# A nanobody on the helical face of a Pseudomonas HEAT repeat protein

The surface this nanobody covers belongs to a HEAT repeat domain-containing protein from Pseudomonas. It is built mostly from helices, which present leucine, alanine and valine side chains among charged ones. The structures described here are computed rather than measured, and every verdict on binding is a prediction drawn from a modelled interface.

The target, possibly one domain of the full protein: MFIKFDKFIEMFADKEYSSDYWSDVAIIRAYEMLDGFSDADWLELLAVVDSKSDFWVLRLCETLGDPDERALVVLLKVTSRHGNRAIYVALESIRSMISLGLDVSAYADEINAATERARQTTGKVSLLSTFQ

The starting nanobody: DVQLVESGGGLVQPGGSLRLSCAASGFTLSTYASGWFRQAPGKEREFIGAISSYADIPFYAVSVKGRFTISRDNSKNTLYLQMNSLRPEDTAVYYCAAVILDSVSGRGLWYWGQGTLVTVSS

Predicted complex (target, then binder):
Amino acid sequence: MFIKFDKFIEMFADKEYSSDYWSDVAIIRAYEMLDGFSDADWLELLAVVDSKSDFWVLRLCETLGDPDERALVVLLKVTSRHGNRAIYVALESIRSMISLGLDVSAYADEINAATERARQTTGKVSLLSTFQ
Amino acid sequence: DVQLVESGGGLVQPGGSLRLSCAASGFTLSTYASGWFRQAPGKEREFIGAISSYADIPFYAVSVKGRFTISRDNSKNTLYLQMNSLRPEDTAVYYCAAVILDSVSGRGLWYWGQGTLVTVSS
């Protein structure tokens, strides 16, 4: 299943794509593919996610929000990427999982670290940090 | 040449413990996701658990959670599976696996060890 999912996401990651088509139509198909993921598919995703473009990773994060420990581990990996433009979307997906009942107590330190990286990355501080 | 070599299998009584090792060569184990699978006679290969390259975060199949622990020794390039509270249904050939990024294709390439037999019997 992973290969099929990878190629599908890649279709929407190479160029700025109409958000209406992705959000209204294509993302539903991506959800269906994720429902079919085996544990091996999740392991392959985890192994290659750092090699994917920022847009690919953004699309991935938008598909991950249902409670699943394997998806949580992938999202935490995403929060560690260099030059991470997707960190906010990854954290929103994690928050969605928590609100839907996922027990994340075993990952609390990692989530706290990712939250702190997001604050520093996004310039939640003074206007001076915004111009860096 | 990528290789994975499991060791430490054997016969153990129910309730016992066993530690499996997976020595990796030809790549740096900590750079990629790696884990353990098992195959009981007449059954499909079953996922046991894996460890992420990020912060060494492990995740496990429900059937072994709380009993099995995955760890990695980066200085020895070796993955471990600590198995506690073993049951007869844990009897299987245990396989180490790694998924290595192919930078040309962007695909994960699967590498498997030859397996080590664990028998849990009184």

Numbering runs sequentially along each chain, without an antibody scheme. At the outset, the binder's CDR3 and framework lie along the target helix that carries Leu43, Glu44 and Ala47. CDR2 faces target Val73, Leu76 and Lys77, and CDR1 sits against target Leu46 and Ala47. Each round makes one or more swaps in the incumbent, the best design so far, and is judged against it.

## CDR3 and CDR2 on neighbouring helices

Round 1 tries W110K in CDR3, which is predicted to be very harmful. The binder's Trp110 rests on target Ala40 and Leu43, whereas the lysine variant cannot be placed reliably on the target. A flexible chain ending in a charge is probably a poor substitute for a broad ring over this nonpolar patch.

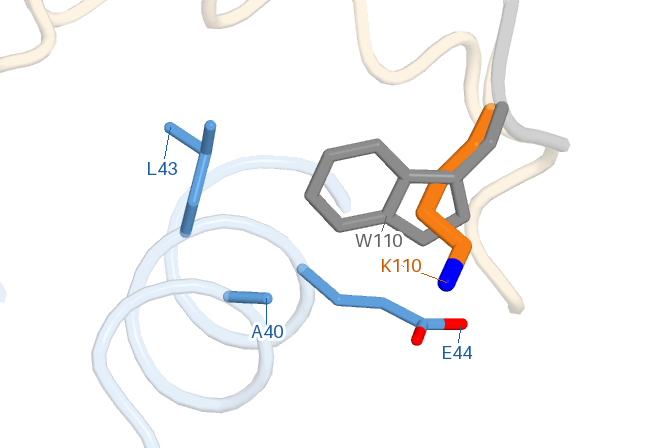
W110K, overlaid on the earlier design's pose, with the old side chain in gray, the new one in orange and target Ala40, Leu43 and Glu44 in blue. Dashes in these pictures mark polar contacts in a single prediction; the description keeps to bonds found in a majority of the models.

In round 2, the CDR3 swap G106Q is predicted to be harmless, though it brings no gain. Binder Gly106 only grazes target Val48 and Lys52, and glutamine just brushes Lys52. The added side chain seems to find room but no real partner, and the starting design remains the incumbent.

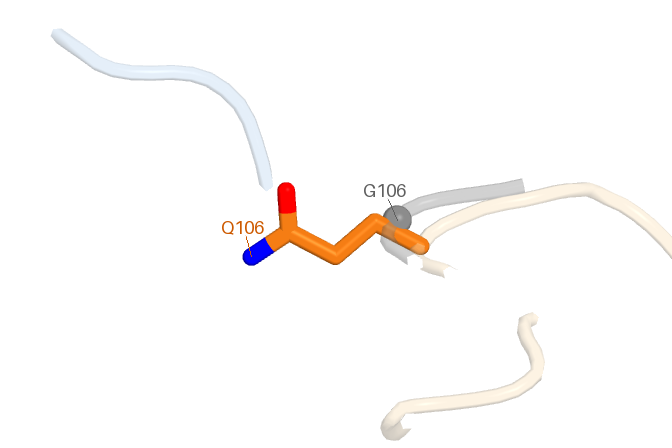
G106Q, with no target residue near enough to be drawn.

Round 3 pairs S53E in CDR2 with W110N, and the combination is predicted to be harmful. In the incumbent, Ser53 hydrogen-bonds to target Lys77 while Trp110 covers target Ala40 and Leu43. The variant has no dependable pose to compare. Glutamate could in principle suit a nearby lysine, so round 1 makes the lost tryptophan the likelier cause, but the two swaps are not separated here.

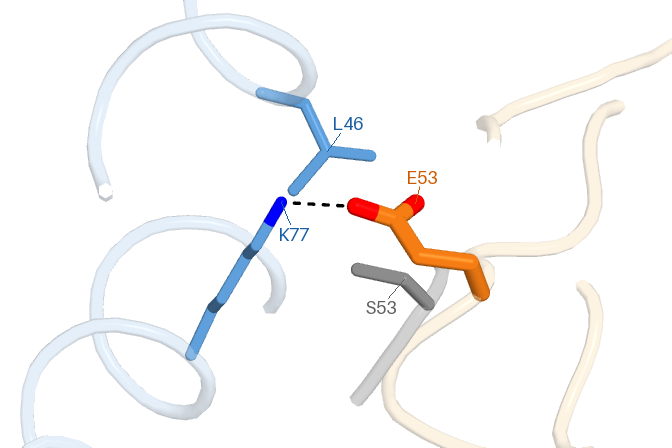
S53E beside target Leu46 and Lys77.

## CDR1 and the middle of CDR3

A33E, in CDR1, is the swap of round 4 and is predicted to be helpful. Binder Ala33 lies against target Leu46 and Ala47. Glutamate keeps that packing, extends it to target Leu43 and forms a salt bridge with target Lys77. It appears to suit the mixed character of the site, laying its methylene groups on nonpolar residues and bringing its carboxylate to a positive charge. The Glu33 design becomes the incumbent.

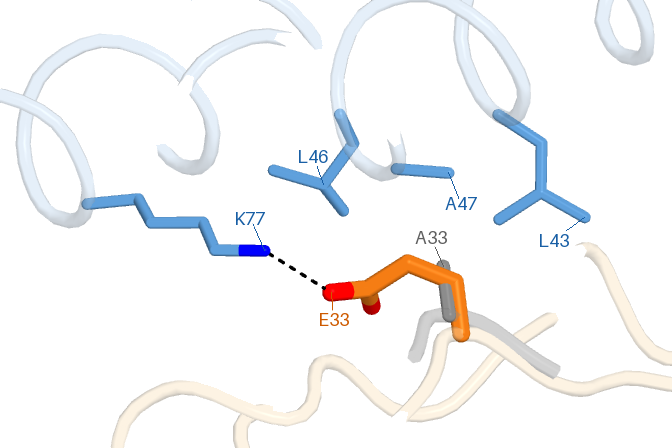
A33E among target Leu43, Leu46, Ala47 and Lys77.

Round 5 returns to CDR3 with R107N, predicted to be neutral. The incumbent's Arg107 leans on target Ile3 and makes a salt bridge with target Glu44, while asparagine merely skims target Val48. The backbone hydrogen bond from binder Gly108 to Glu44 also goes, as does the packing of binder Phe59 on target Glu69 and Val73, although binder Tyr54 picks up target Glu110. The contacts do not explain why these losses cost so little. Arg107 stays.

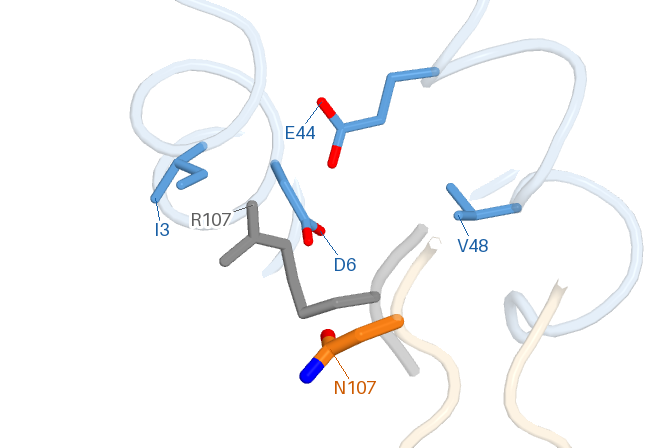
R107N with target Ile3, Asp6, Glu44 and Val48.

One position along, round 6 makes G108I, and the prediction is that it helps. Binder Gly108 offers only its backbone hydrogen bond to target Glu44. Isoleucine trades that for packing against target Phe2, Glu44 and Val48, and binder Trp110 now both touches Glu44 and hydrogen-bonds to it. Some packing lapses elsewhere: binder Glu33, Phe59 and Arg107 draw away from target Leu43, Val73 and Ile3, respectively. Covering nonpolar surface that glycine cannot reach plausibly outweighs those losses. Ile108 joins Glu33 in the incumbent.

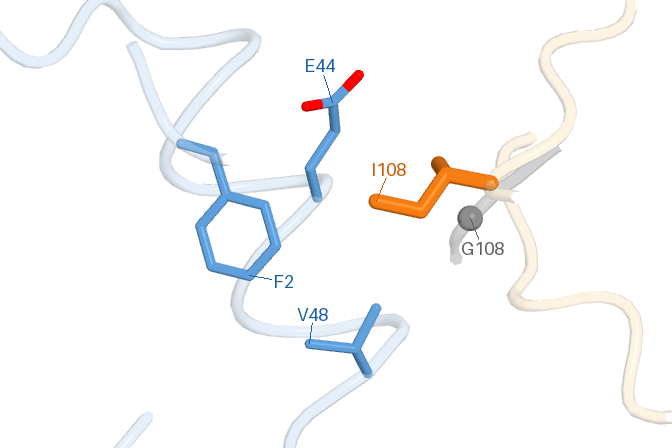
G108I next to target Phe2, Glu44 and Val48.

## Tyr54 and the nonpolar side chains of CDR3

Round 7 combines Y54D in CDR2 with I108R, a pair predicted to be strongly harmful. The incumbent's Tyr54 lies across target Leu76, Lys77 and Ser80, and its Ile108 covers target Phe2, Glu44 and Val48. With both replaced, no credible arrangement of the complex emerges. Each swap puts a charge where an uncharged side chain was packed, so either or both could be responsible.

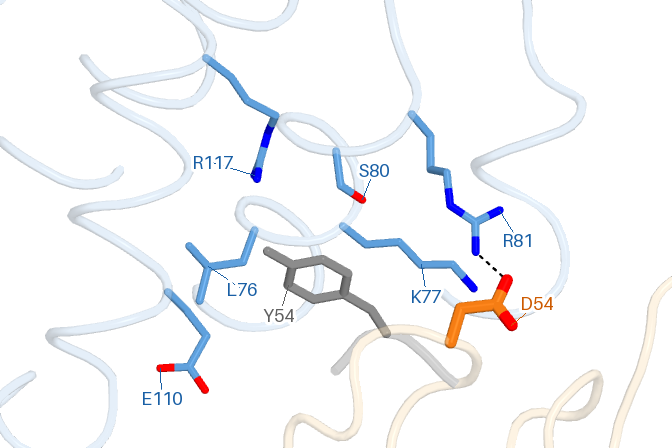
Y54D with target Leu76, Lys77, Ser80, Arg81, Glu110 and Arg117.

Y54Q and W110V come together in round 8 and are predicted to do great harm. The binder gives up the ring over target Leu76, Lys77 and Ser80, along with the indole that covers target Ala40 and Leu43 and meets Glu44. Its position on the target becomes uncertain. Neither replacement is charged, which points to lost aromatic surface and shape, though the share of each swap is unknown.

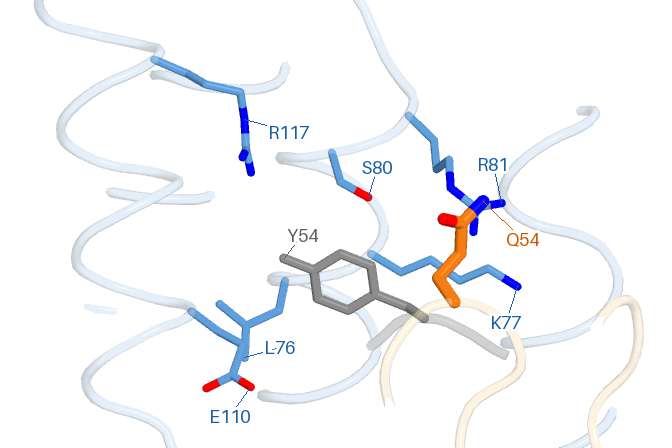
Y54Q, overlaid on the earlier design's pose, with target Leu76, Lys77, Ser80, Arg81, Glu110 and Arg117.

Round 9 places V99Y near the start of CDR3, where it is predicted to be severely harmful. Binder Val99 nestles against target Leu43 and Ala47, and the tyrosine variant yields no trustworthy pose. A reasonable inference is that the space against this helix fits a small branched side chain but cannot take a phenol ring.

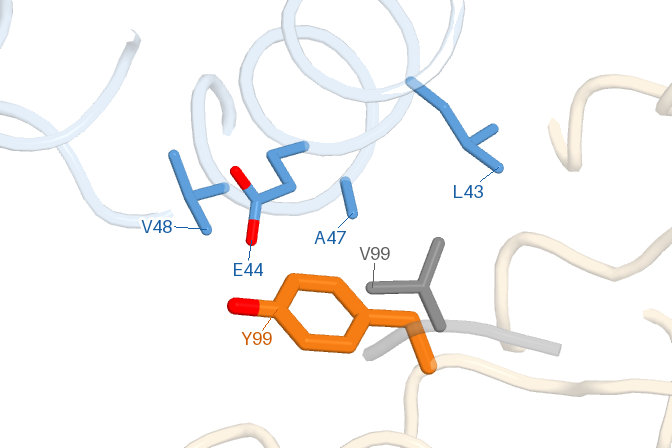
V99Y facing target Leu43, Glu44, Ala47 and Val48.

For L101Y, in round 10, the predicted effect is neutral. Binder Leu101 touches target Val48, and tyrosine spreads onto target Ala47 and Ser51 as well. Binder Phe47 gains target Leu43, binder Phe59 regains target Val73, and binder Val99 shifts from target Leu43 to Glu44. This CDR3 position seems roomier than position 99, but the wider contact brings no computed advantage, and the incumbent keeps leucine.

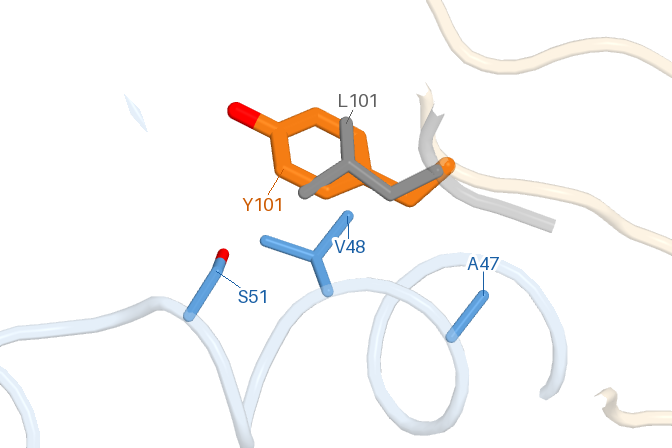
L101Y alongside target Ala47, Val48 and Ser51.

Round 11 changes adjacent residues with V99S and I100Y, which together are predicted to be very harmful. Before the swaps, binder Val99 sits on target Leu43 and Ala47, while binder Ile100 hardly reaches Ala47. Afterwards the complex cannot be modelled with confidence. Serine may cover the nonpolar patch poorly, or tyrosine may disturb the loop. Taken with round 9, the result is consistent with a need for a compact hydrophobic residue at position 99, without proving it.

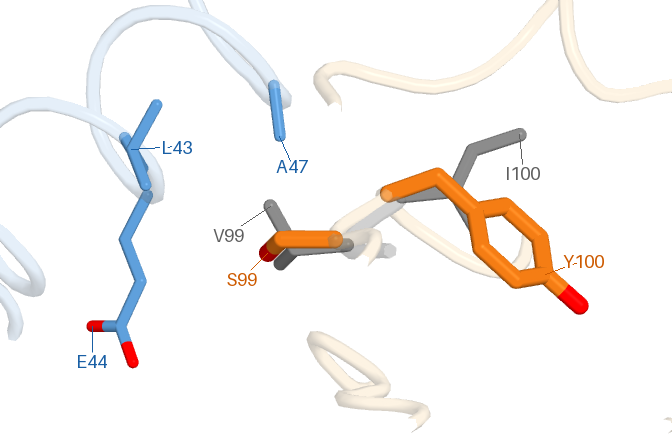
V99S and I100Y near target Leu43, Glu44 and Ala47.

## CDR2 and CDR1 around target Val73 and Lys77

In round 12, the CDR2 swaps I57F and P58T are jointly predicted to be helpful. Binder Ile57 contacts target Tyr107 and Glu110, and phenylalanine keeps these while reaching target Val73 and Leu76. Binder Pro58 has only glancing contact with target Glu69 and Tyr107, whereas Thr58 makes a backbone hydrogen bond with Tyr107, a loop residue. Binder Phe59 also settles back onto Val73. The gain could come from the broader packing, from a backbone freed of proline's constraint, or from both. The two swaps pass into the incumbent.

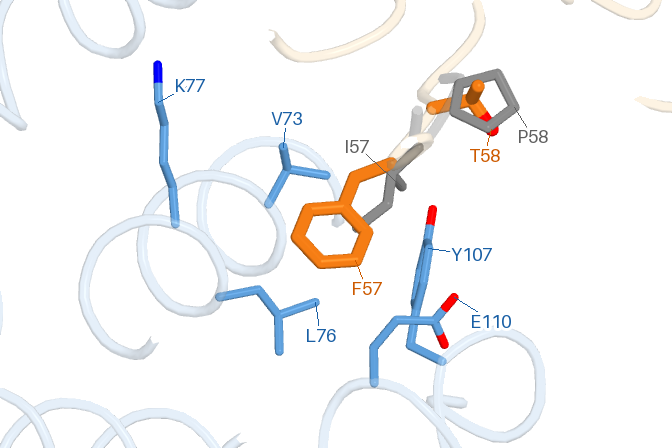
I57F and P58T with target Val73, Leu76, Lys77, Tyr107 and Glu110.

Round 13 revisits CDR1 with E33W, predicted to be highly harmful. Binder Glu33 lies on target Leu46 and Ala47 and pairs with target Lys77. Tryptophan keeps Leu46 and reaches target Val73, but loses Ala47 and the salt bridge. Binder Phe59 leaves Val73, and both it and binder Phe47 move onto target Leu43. The rearrangement suggests that the bulky indole crowds the site and displaces its neighbours.

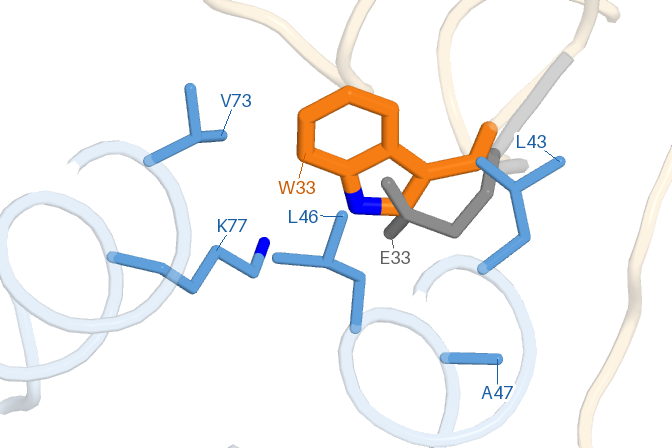
E33W amid target Leu43, Leu46, Ala47, Val73 and Lys77.

F57N follows in round 14 and is predicted to be harmless, with no advantage. Asparagine holds on to target Val73 and Tyr107 but lets go of target Leu76 and Glu110. In possible compensation, binder Ala55 meets Glu110 and binder Tyr54 hydrogen-bonds to target Arg117. The ring therefore looks dispensable, hinting that Thr58 matters in round 12, although P58T is never tried alone. The incumbent retains Phe57.

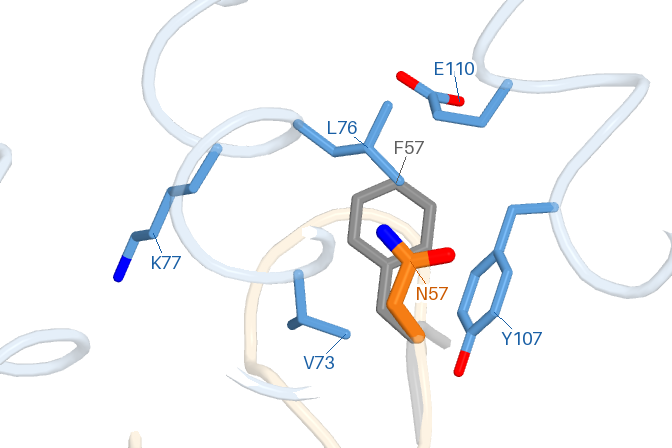
F57N beside target Val73, Leu76, Lys77, Tyr107 and Glu110.

Round 15 tests E33G, and the prediction is neither helpful nor harmful. Glycine forfeits the salt bridge with target Lys77 and the packing on target Leu46, coming only faintly into contact with target Leu43 and Ala47. Binder Phe59 loses Leu46 too. However, binder Ser52 now lies against Leu46 and Lys77, and binder Ser53 makes a backbone hydrogen bond to Lys77. CDR2 apparently stands in for the missing side chain, which suggests that the harm in round 13 owes more to bulk than to lost charge. Glu33 remains.

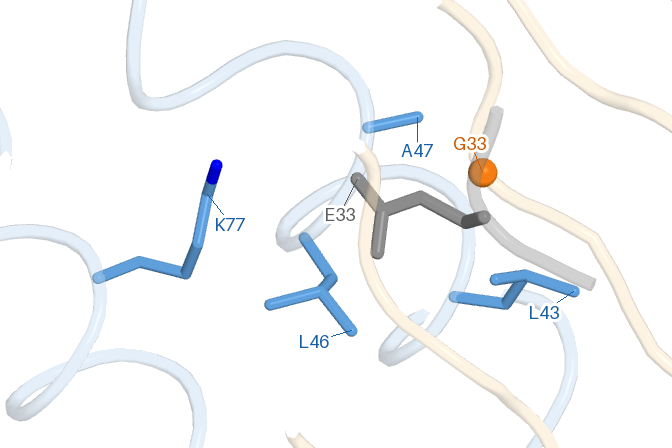
E33G with target Leu43, Leu46, Ala47 and Lys77.

## The interface as a whole

The best design of the series is the incumbent from round 12, carrying A33E, I57F, P58T and G108I. It is predicted to bind far better than the starting nanobody, and its interface is modelled with moderate confidence.

Its sequence: DVQLVESGGGLVQPGGSLRLSCAASGFTLSTYESGWFRQAPGKEREFIGAISSYADFTFYAVSVKGRFTISRDNSKNTLYLQMNSLRPEDTAVYYCAAVILDSVSGRILWYWGQGTLVTVSS

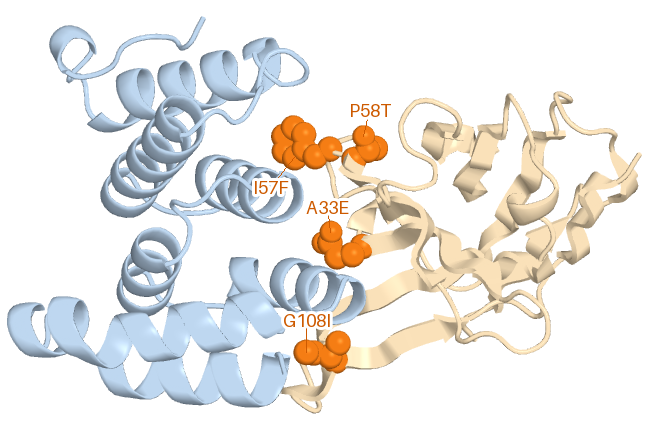
The final complex, with the target in pale blue, the binder in pale orange and the side chains that differ from the start as orange spheres.

The predictions favor well-fitted nonpolar cover along the target helix from Ala40 to Val48. On the binder, that means tryptophan at 110, over target Ala40 and Leu43 and hydrogen-bonded to Glu44, and a branched hydrophobic residue such as isoleucine at 108, against target Phe2 and Val48. Valine is best kept at 99, although it is not among the final model's main contacts. Framework residues Phe37, Phe47 and Ala50 add packing, and binder Lys65 pairs with target Glu69, but none of these is varied.

Around target Lys77, the predictions favor glutamate over alanine at binder position 33, although glycine does about as well in the final background. In CDR2 they favor keeping Tyr54, which ends up against target Arg81, and combining Thr58 with phenylalanine or asparagine at 57, beside target Val73 and Tyr107. Binder positions 101, 106 and 107 each tolerate the swap tried there.

The changes to avoid, on these predictions, are large rings at binder positions 33 and 99 and the loss of Trp110. Polar replacements at 54 or 99, tyrosine at 100, arginine at 108 and glutamate at 53 also call for caution, though the evidence against them comes only from paired swaps.